Changing a nanobody against a glutaredoxin domain-containing protein

The target was a glutaredoxin domain-containing protein from Bacillaceae.

Target sequence: MSTSIIVYTQQSCSHCHRQMEWMNKKHIPFEERDISNEDCRNEFLDLEGKGTPLTLLKSKNTNEIITGFNEKMLAKRLLLD

Starting nanobody, numbered sequentially along the chain: EVQLVESGGGQVETGGSLRLSCQASGSIDNIFRMAWFRQRPGKEREFVATIFVSNGSTTYGSSVKGRFTISRDNAKSTVYLQMNSLKPEDTAVYYCYAFIILGESWGQGTQVTVSS

Here is the predicted structure of the unmutated complex.
Amino acid sequence: MSTSIIVYTQQSCSHCHRQMEWMNKKHIPFEERDISNEDCRNEFLDLEGKGTPLTLLKSKNTNEIITGFNEKMLAKRLLLD
Amino acid sequence: EVQLVESGGGQVETGGSLRLSCQASGSIDNIFRMAWFRQRPGKEREFVATIFVSNGSTTYGSSVKGRFTISRDNAKSTVYLQMNSLKPEDTAVYYCYAFIILGESWGQGTQVTVSS
């Protein structure tokens, strides 16, 4: 089993900062990918990203995307407490 | 689709220990998190413990922290719940739950009864 939780961000994104603070407080592991980096930006565009933060739940053959800092949806998908 | 099978439930006296197991099968590559929940008599289902697939980090409900331990095997298809220092209030049906990309799966539950 190999899955990852990835958050695509950018420097000017206040909601990105708030989401990462929330995830850290809740002990949810994630990898930050700043779209100022060309490779990260290409990944974001390949996912048809429309804005940041964009949260990706990724396996080798399946993706789930959550757009924006939707705390209720993130809690439903990533927590249950 | 992911199927979960729990085992290890039973009856034990206060202060005793039990180890629950949950074996996952099917599309297990899409699991990003495994958890145990319980439903005590007359109460809503509540969170007990969880483990993230990505880095193995764990979190516990406050009523079980320090007494219960969640873990995974090397193949990472089986999750365990080691329950020590059991109390009558730990009596519940324990459910295994898988957080799956684009889905979820619940086990059927296993009864744990802690007698005084």

All structures and binding outcomes here were predicted by computation, and none was measured in an assay.

Mutant 1. The binder bearing F32A was predicted to underperform the starting design, which remained the parent. In CDR1, Phe32 had rested against the target's Thr3, Leu57, Arg77 and Leu78. With alanine, the binder could not be placed reliably on the target, perhaps because a methyl group could not fill the space between these residues as the ring had.

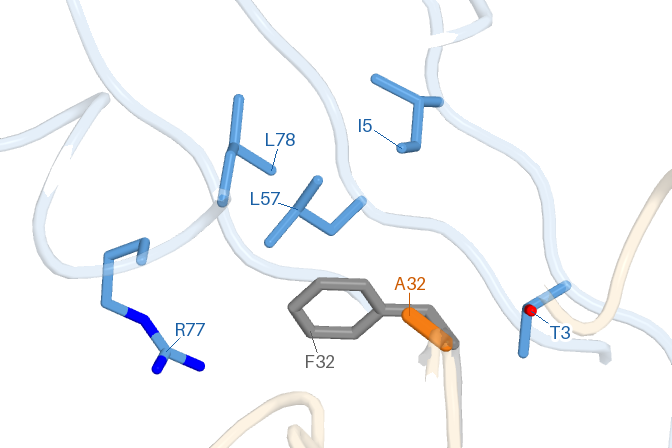
F32A laid onto the parent's pose near target Thr3, Leu57, Arg77 and Leu78, with the old side chain gray, the new one orange and target residues blue. Only one of the repeated predictions is pictured each time, with dashes for its possible hydrogen bonds; some don't hold up in repeat predictions, and the text doesn't count them.

Mutant 2. For S54G/L102F, the prediction was unfavorable. In the parent, Ser54 of CDR2 grazed target Thr3 and Pro29, while Leu102 of CDR3 lay against target Thr62 and Glu64 and made a backbone hydrogen bond to the latter. The mutant gave no dependable model of the complex. Glycine may have loosened CDR2, but the two changes could not be judged separately.

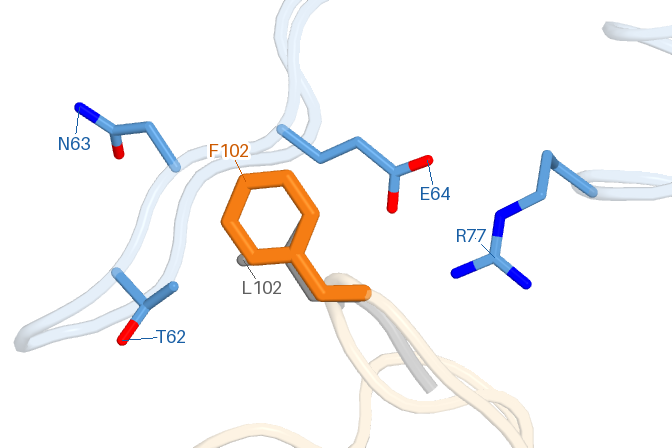
L102F beside target Thr62, Asn63, Glu64 and Arg77.

Mutant 3. Built from the same parent, F32D/N55Y was predicted to be the weaker binder, and its position on the target was uncertain. Aspartate put a charge where Phe32 had met two target leucines, and tyrosine added bulk where Asn55 had met target Pro29. Either could have been costly.

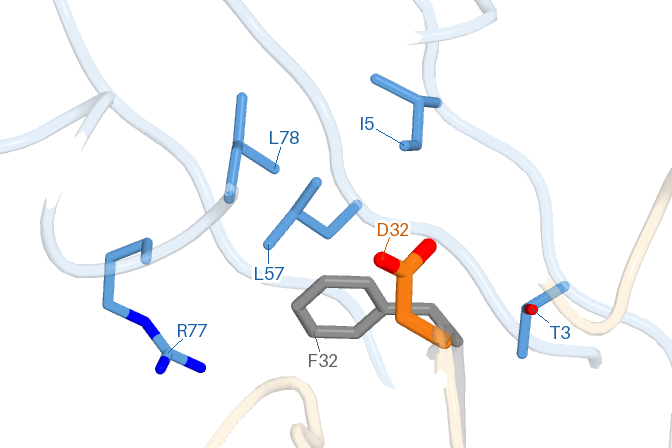
F32D laid onto the parent's pose among target Thr3, Ile5, Leu57, Arg77 and Leu78.

Mutant 4. The binder bearing N30T/F99L was predicted to outperform the parent by a wide margin and became the new parent. Asn30 in CDR1 had hydrogen-bonded to target Ser59 and Thr62, whereas Thr30 only brushed these and Thr3. In CDR3, Leu99 sat against target Leu80, as phenylalanine had. The binder's Ile28, Ile31 and Val53 also stopped packing against target Met1. These contacts did not explain the gain, and neither change could be credited alone.

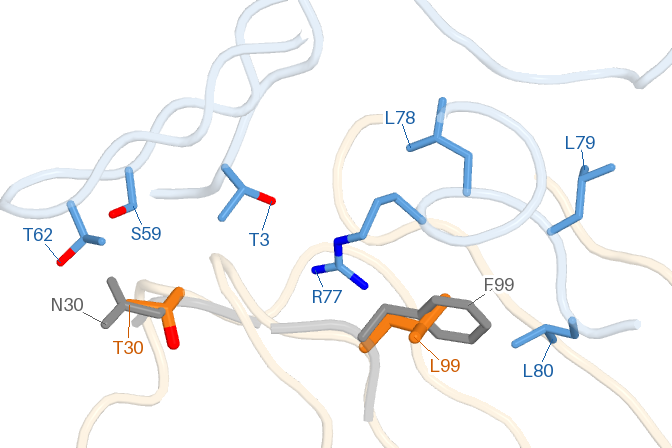
N30T/F99L with target residues including Thr3, Ser59, Thr62 and Leu80.

Mutant 5. On the new parent, F32A was computed to be strongly unfavorable. Phe32 had still bridged target Thr3, Leu57, Arg77 and Leu78, and removing its ring again left no trustworthy binding arrangement. Thr30 and Leu99 evidently could not make up for it.

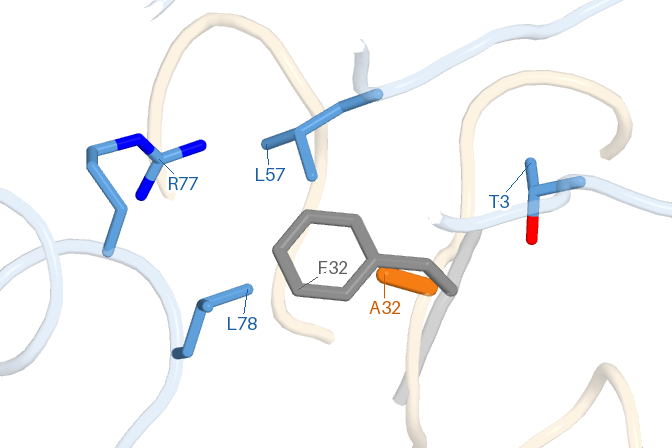
F32A laid onto the parent's pose beside target Thr3, Leu57, Arg77 and Leu78.

Mutant 6. The F32H mutant was modelled as a much weaker binder than the parent and could not be positioned with confidence. Histidine kept a flat ring, but a smaller and more polar one. Together with the alanine results, this suggested that the patch around target Leu57 and Leu78 needed both bulk and hydrophobicity.

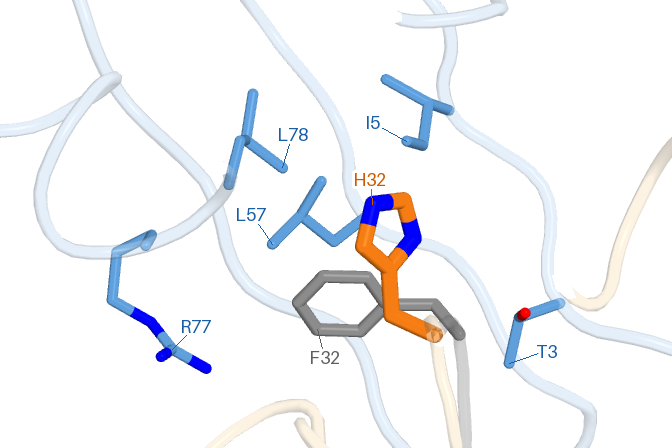
F32H laid onto the parent's pose among target Thr3, Ile5, Leu57, Arg77 and Leu78.

Mutant 7. The binder bearing F52W outperformed the parent in the prediction, and the change was carried forward. Like the phenylalanine before it, Trp52 in CDR2 lay against target Ile5, Ile28 and Pro29. The larger indole probably covered this nonpolar surface more fully. The gain came even though the binder's Phe32 lost its contact with target Arg77.

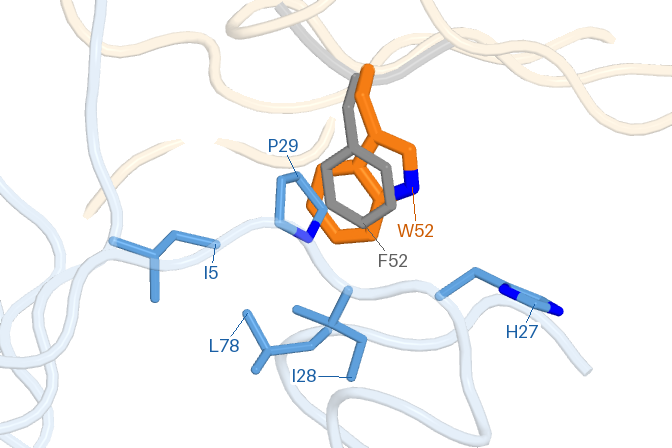
F52W with target Ile5, His27, Ile28, Pro29 and Leu78.

Mutant 8. The predicted effect of W52F/L99Y was strongly unfavorable. Phe52 met the same three target residues as tryptophan had, and Tyr99 still reached target Leu80, but the binder's Tyr97 no longer did. Added contacts from Phe32 to target Arg77 and from Arg33 to target Leu79 did not compensate. Giving up the indole presumably accounted for part of the loss, and the larger, more polar Tyr99 may have disturbed the fit around Leu80.

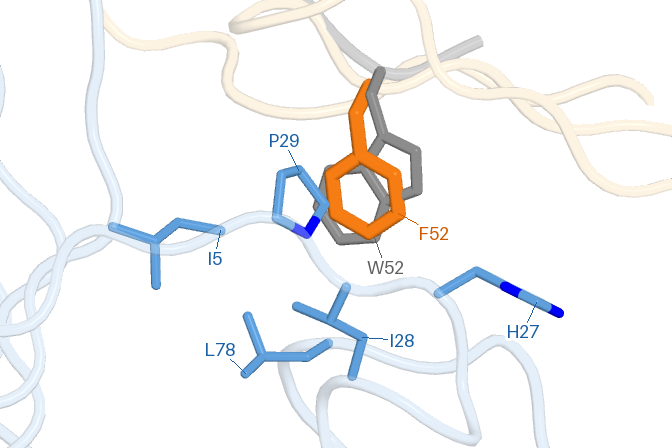
W52F with target Ile5, His27, Ile28, Pro29 and Leu78.

Mutant 9. Made from the parent, N55M was predicted to bind more weakly. Methionine touched target Pro29 just as asparagine had, while Phe37 in the binder's framework lost contact with target Leu80. The longer, greasier side chain thus found no new partner and may have shifted how the binder sat.

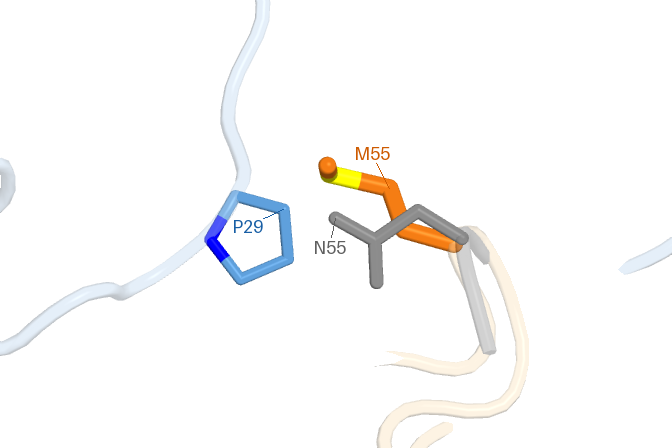
N55M next to target Pro29.

Mutant 10. The binder bearing T30E/T50L was predicted to fall far short of the parent. Glu30 skimmed target Thr3 and Ser59 but lost threonine's light touch on Thr62, and Leu50 in CDR2 kept the contact with target Leu80. Elsewhere, the binder's Asp29 reached target Lys60, Phe32 traded target Leu78 for Ile5, and Leu99 parted from Leu80. The added charge or crowding around Leu80 could have been responsible, but neither change was tried alone.

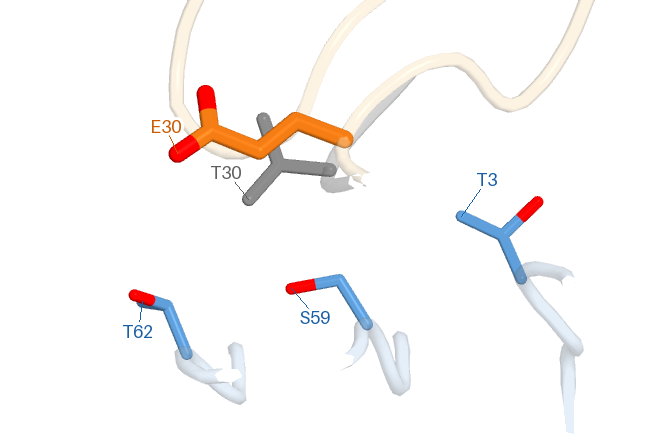
T30E near target Thr3, Ser59 and Thr62.

Mutant 11. For R33I, the computed outcome was highly unfavorable. The parent's Arg33, in CDR1, hydrogen-bonded to the backbone of target Leu78 and leaned on Leu80. Isoleucine's short, branched side chain could not donate that bond, which may explain why no well-defined complex emerged.

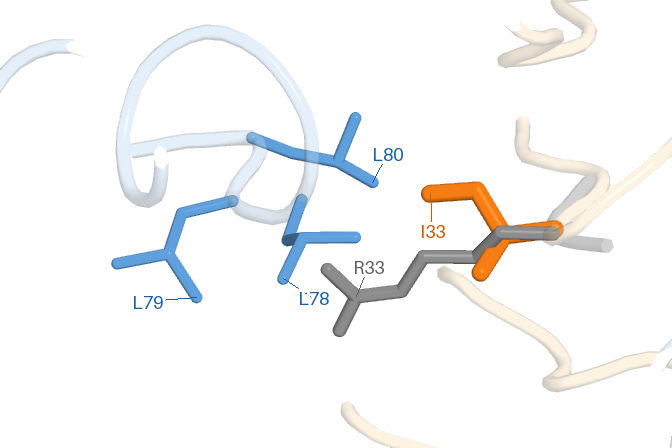
R33I laid onto the parent's pose beside target Leu78, Leu79 and Leu80.

Mutant 12. The E104D mutant was predicted to bind neither more strongly nor more weakly than the parent and was not kept. Neither acidic side chain made lasting contact with the target, so shortening it probably mattered little. Target Arg77 regained packing with the binder's Phe32 and a hydrogen bond with the backbone of Gly103, without evident benefit.

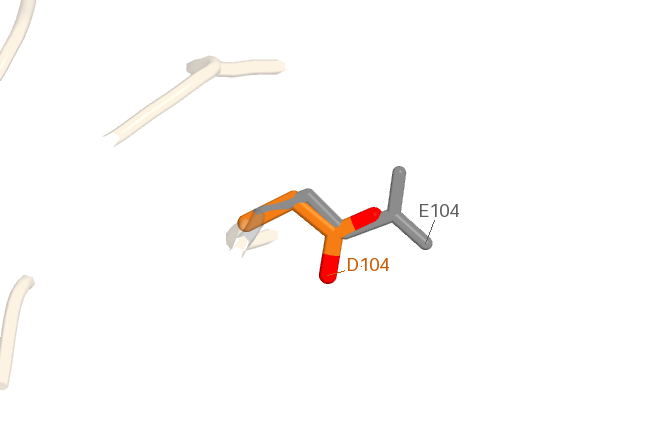
E104D, with no target residue close enough to be drawn.

Mutant 13. The binder bearing L102F was predicted to outperform the parent and replaced it. Phe102 kept leucine's packing against target Thr62 and Glu64 and the backbone hydrogen bond to Glu64, and its broad ring may have covered them better. The binder's Phe32 gained target Ser4, Ile5 and Lys58 while losing Leu78, and Leu99 left target Leu80. Both losses had also occurred in mutant 10, so they were unlikely to explain that setback alone. The result also cast suspicion on S54G in mutant 2, although the parent had been different.

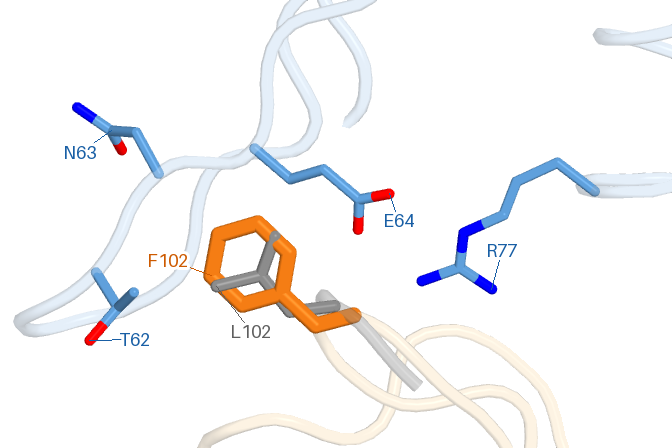
L102F beside target Thr62, Asn63, Glu64 and Arg77.

Mutant 14. With Phe102 in place, F32A was predicted to be strongly unfavorable. The parent's Phe32 now nestled among target Thr3, Ser4, Ile5, Leu57 and Lys58, and alanine once more left the binder's placement unresolved. The ring appeared necessary even though some of its neighbours had changed.

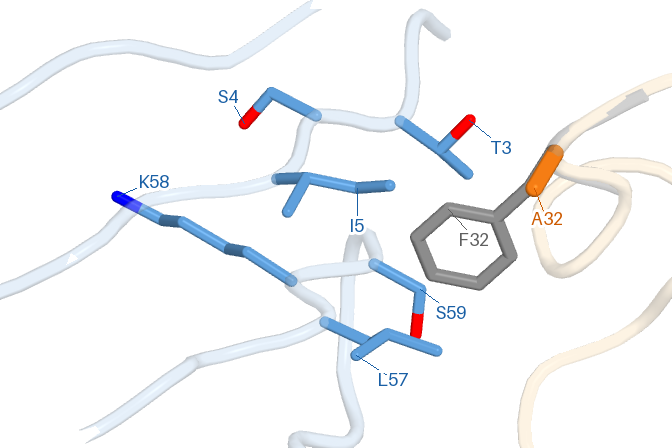
F32A laid onto the parent's pose among target Thr3, Ser4, Ile5, Leu57, Lys58 and Ser59.

Mutant 15. Built from the parent, I28T/V53A was modelled as the weaker binder. The binder's Ile28 had made no stable contact, and Thr28 only grazed target Met1. Val53 had lightly touched target Ser2 and Thr3, whereas Ala53 settled against Met1. These small shifts offered no clear reason for the loss.

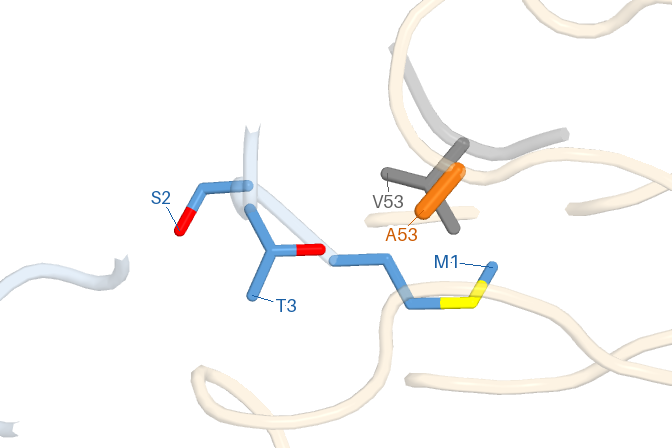
V53A near target Met1, Ser2 and Thr3.

Mutant 16. The binder bearing I28T/S54A was predicted to perform like the parent, which was retained. Neither isoleucine nor threonine at position 28 held on to the target. Ser54 had brushed target Ser2, Thr3 and Pro29, and Ala54 touched Thr3 and Ser4 just as lightly. Since I28T was tolerated here, V53A was the likelier cause of the loss in mutant 15.

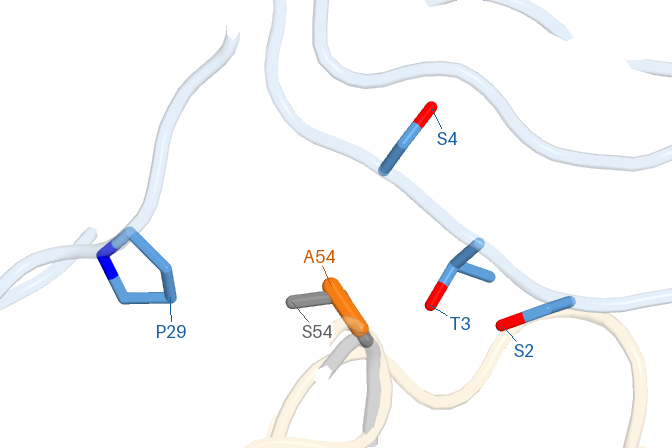
S54A near target Ser2, Thr3, Ser4 and Pro29.

The best design overall was mutant 13, carrying N30T/F52W/F99L/L102F. It had a confidently modelled interface and was predicted to bind far better than the starting nanobody.

Final sequence: EVQLVESGGGQVETGGSLRLSCQASGSIDTIFRMAWFRQRPGKEREFVATIWVSNGSTTYGSSVKGRFTISRDNAKSTVYLQMNSLKPEDTAVYYCYALIIFGESWGQGTQVTVSS

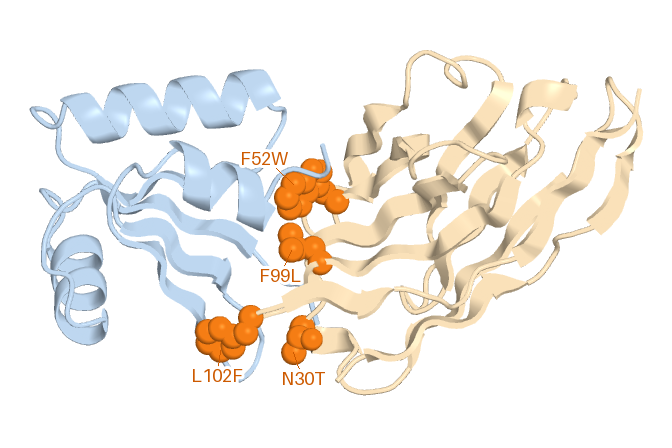
The final complex, with the target pale blue, the binder pale orange and the side chains of N30T/F52W/F99L/L102F as orange spheres.

Against this target, the predictions favored large hydrophobic rings at three binder positions. Phe32 sat against the target's Thr3 to Ile5 stretch, Leu57 and Lys58. Trp52 covered target Ile5, Ile28 and Pro29 and, in the final model, hydrogen-bonded to the backbone of His27. Phe102 lay beside the binder's Ile101 on target Thr62 and Glu64.

The predictions also favored keeping Arg33, which bonded to the backbone of target Leu78 and joined the binder's Phe37, Phe47, Thr50 and Tyr97 around target Leu80. Backbone hydrogen bonds tied binder Ile31 to target Thr3, Ile100 and Gly103 to target Arg77, and Phe102 to target Glu64. Thr30 and Leu99 were favored as a pair.

The models argued against small or polar residues at binder position 32, isoleucine at 33 and methionine at 55. Glu30, Leu50, Ala53, Gly54, Tyr55 and Tyr99 were suspect, though each appeared only alongside another change. Extra contacts alone, including those with target Met1, were no dependable sign of better predicted binding.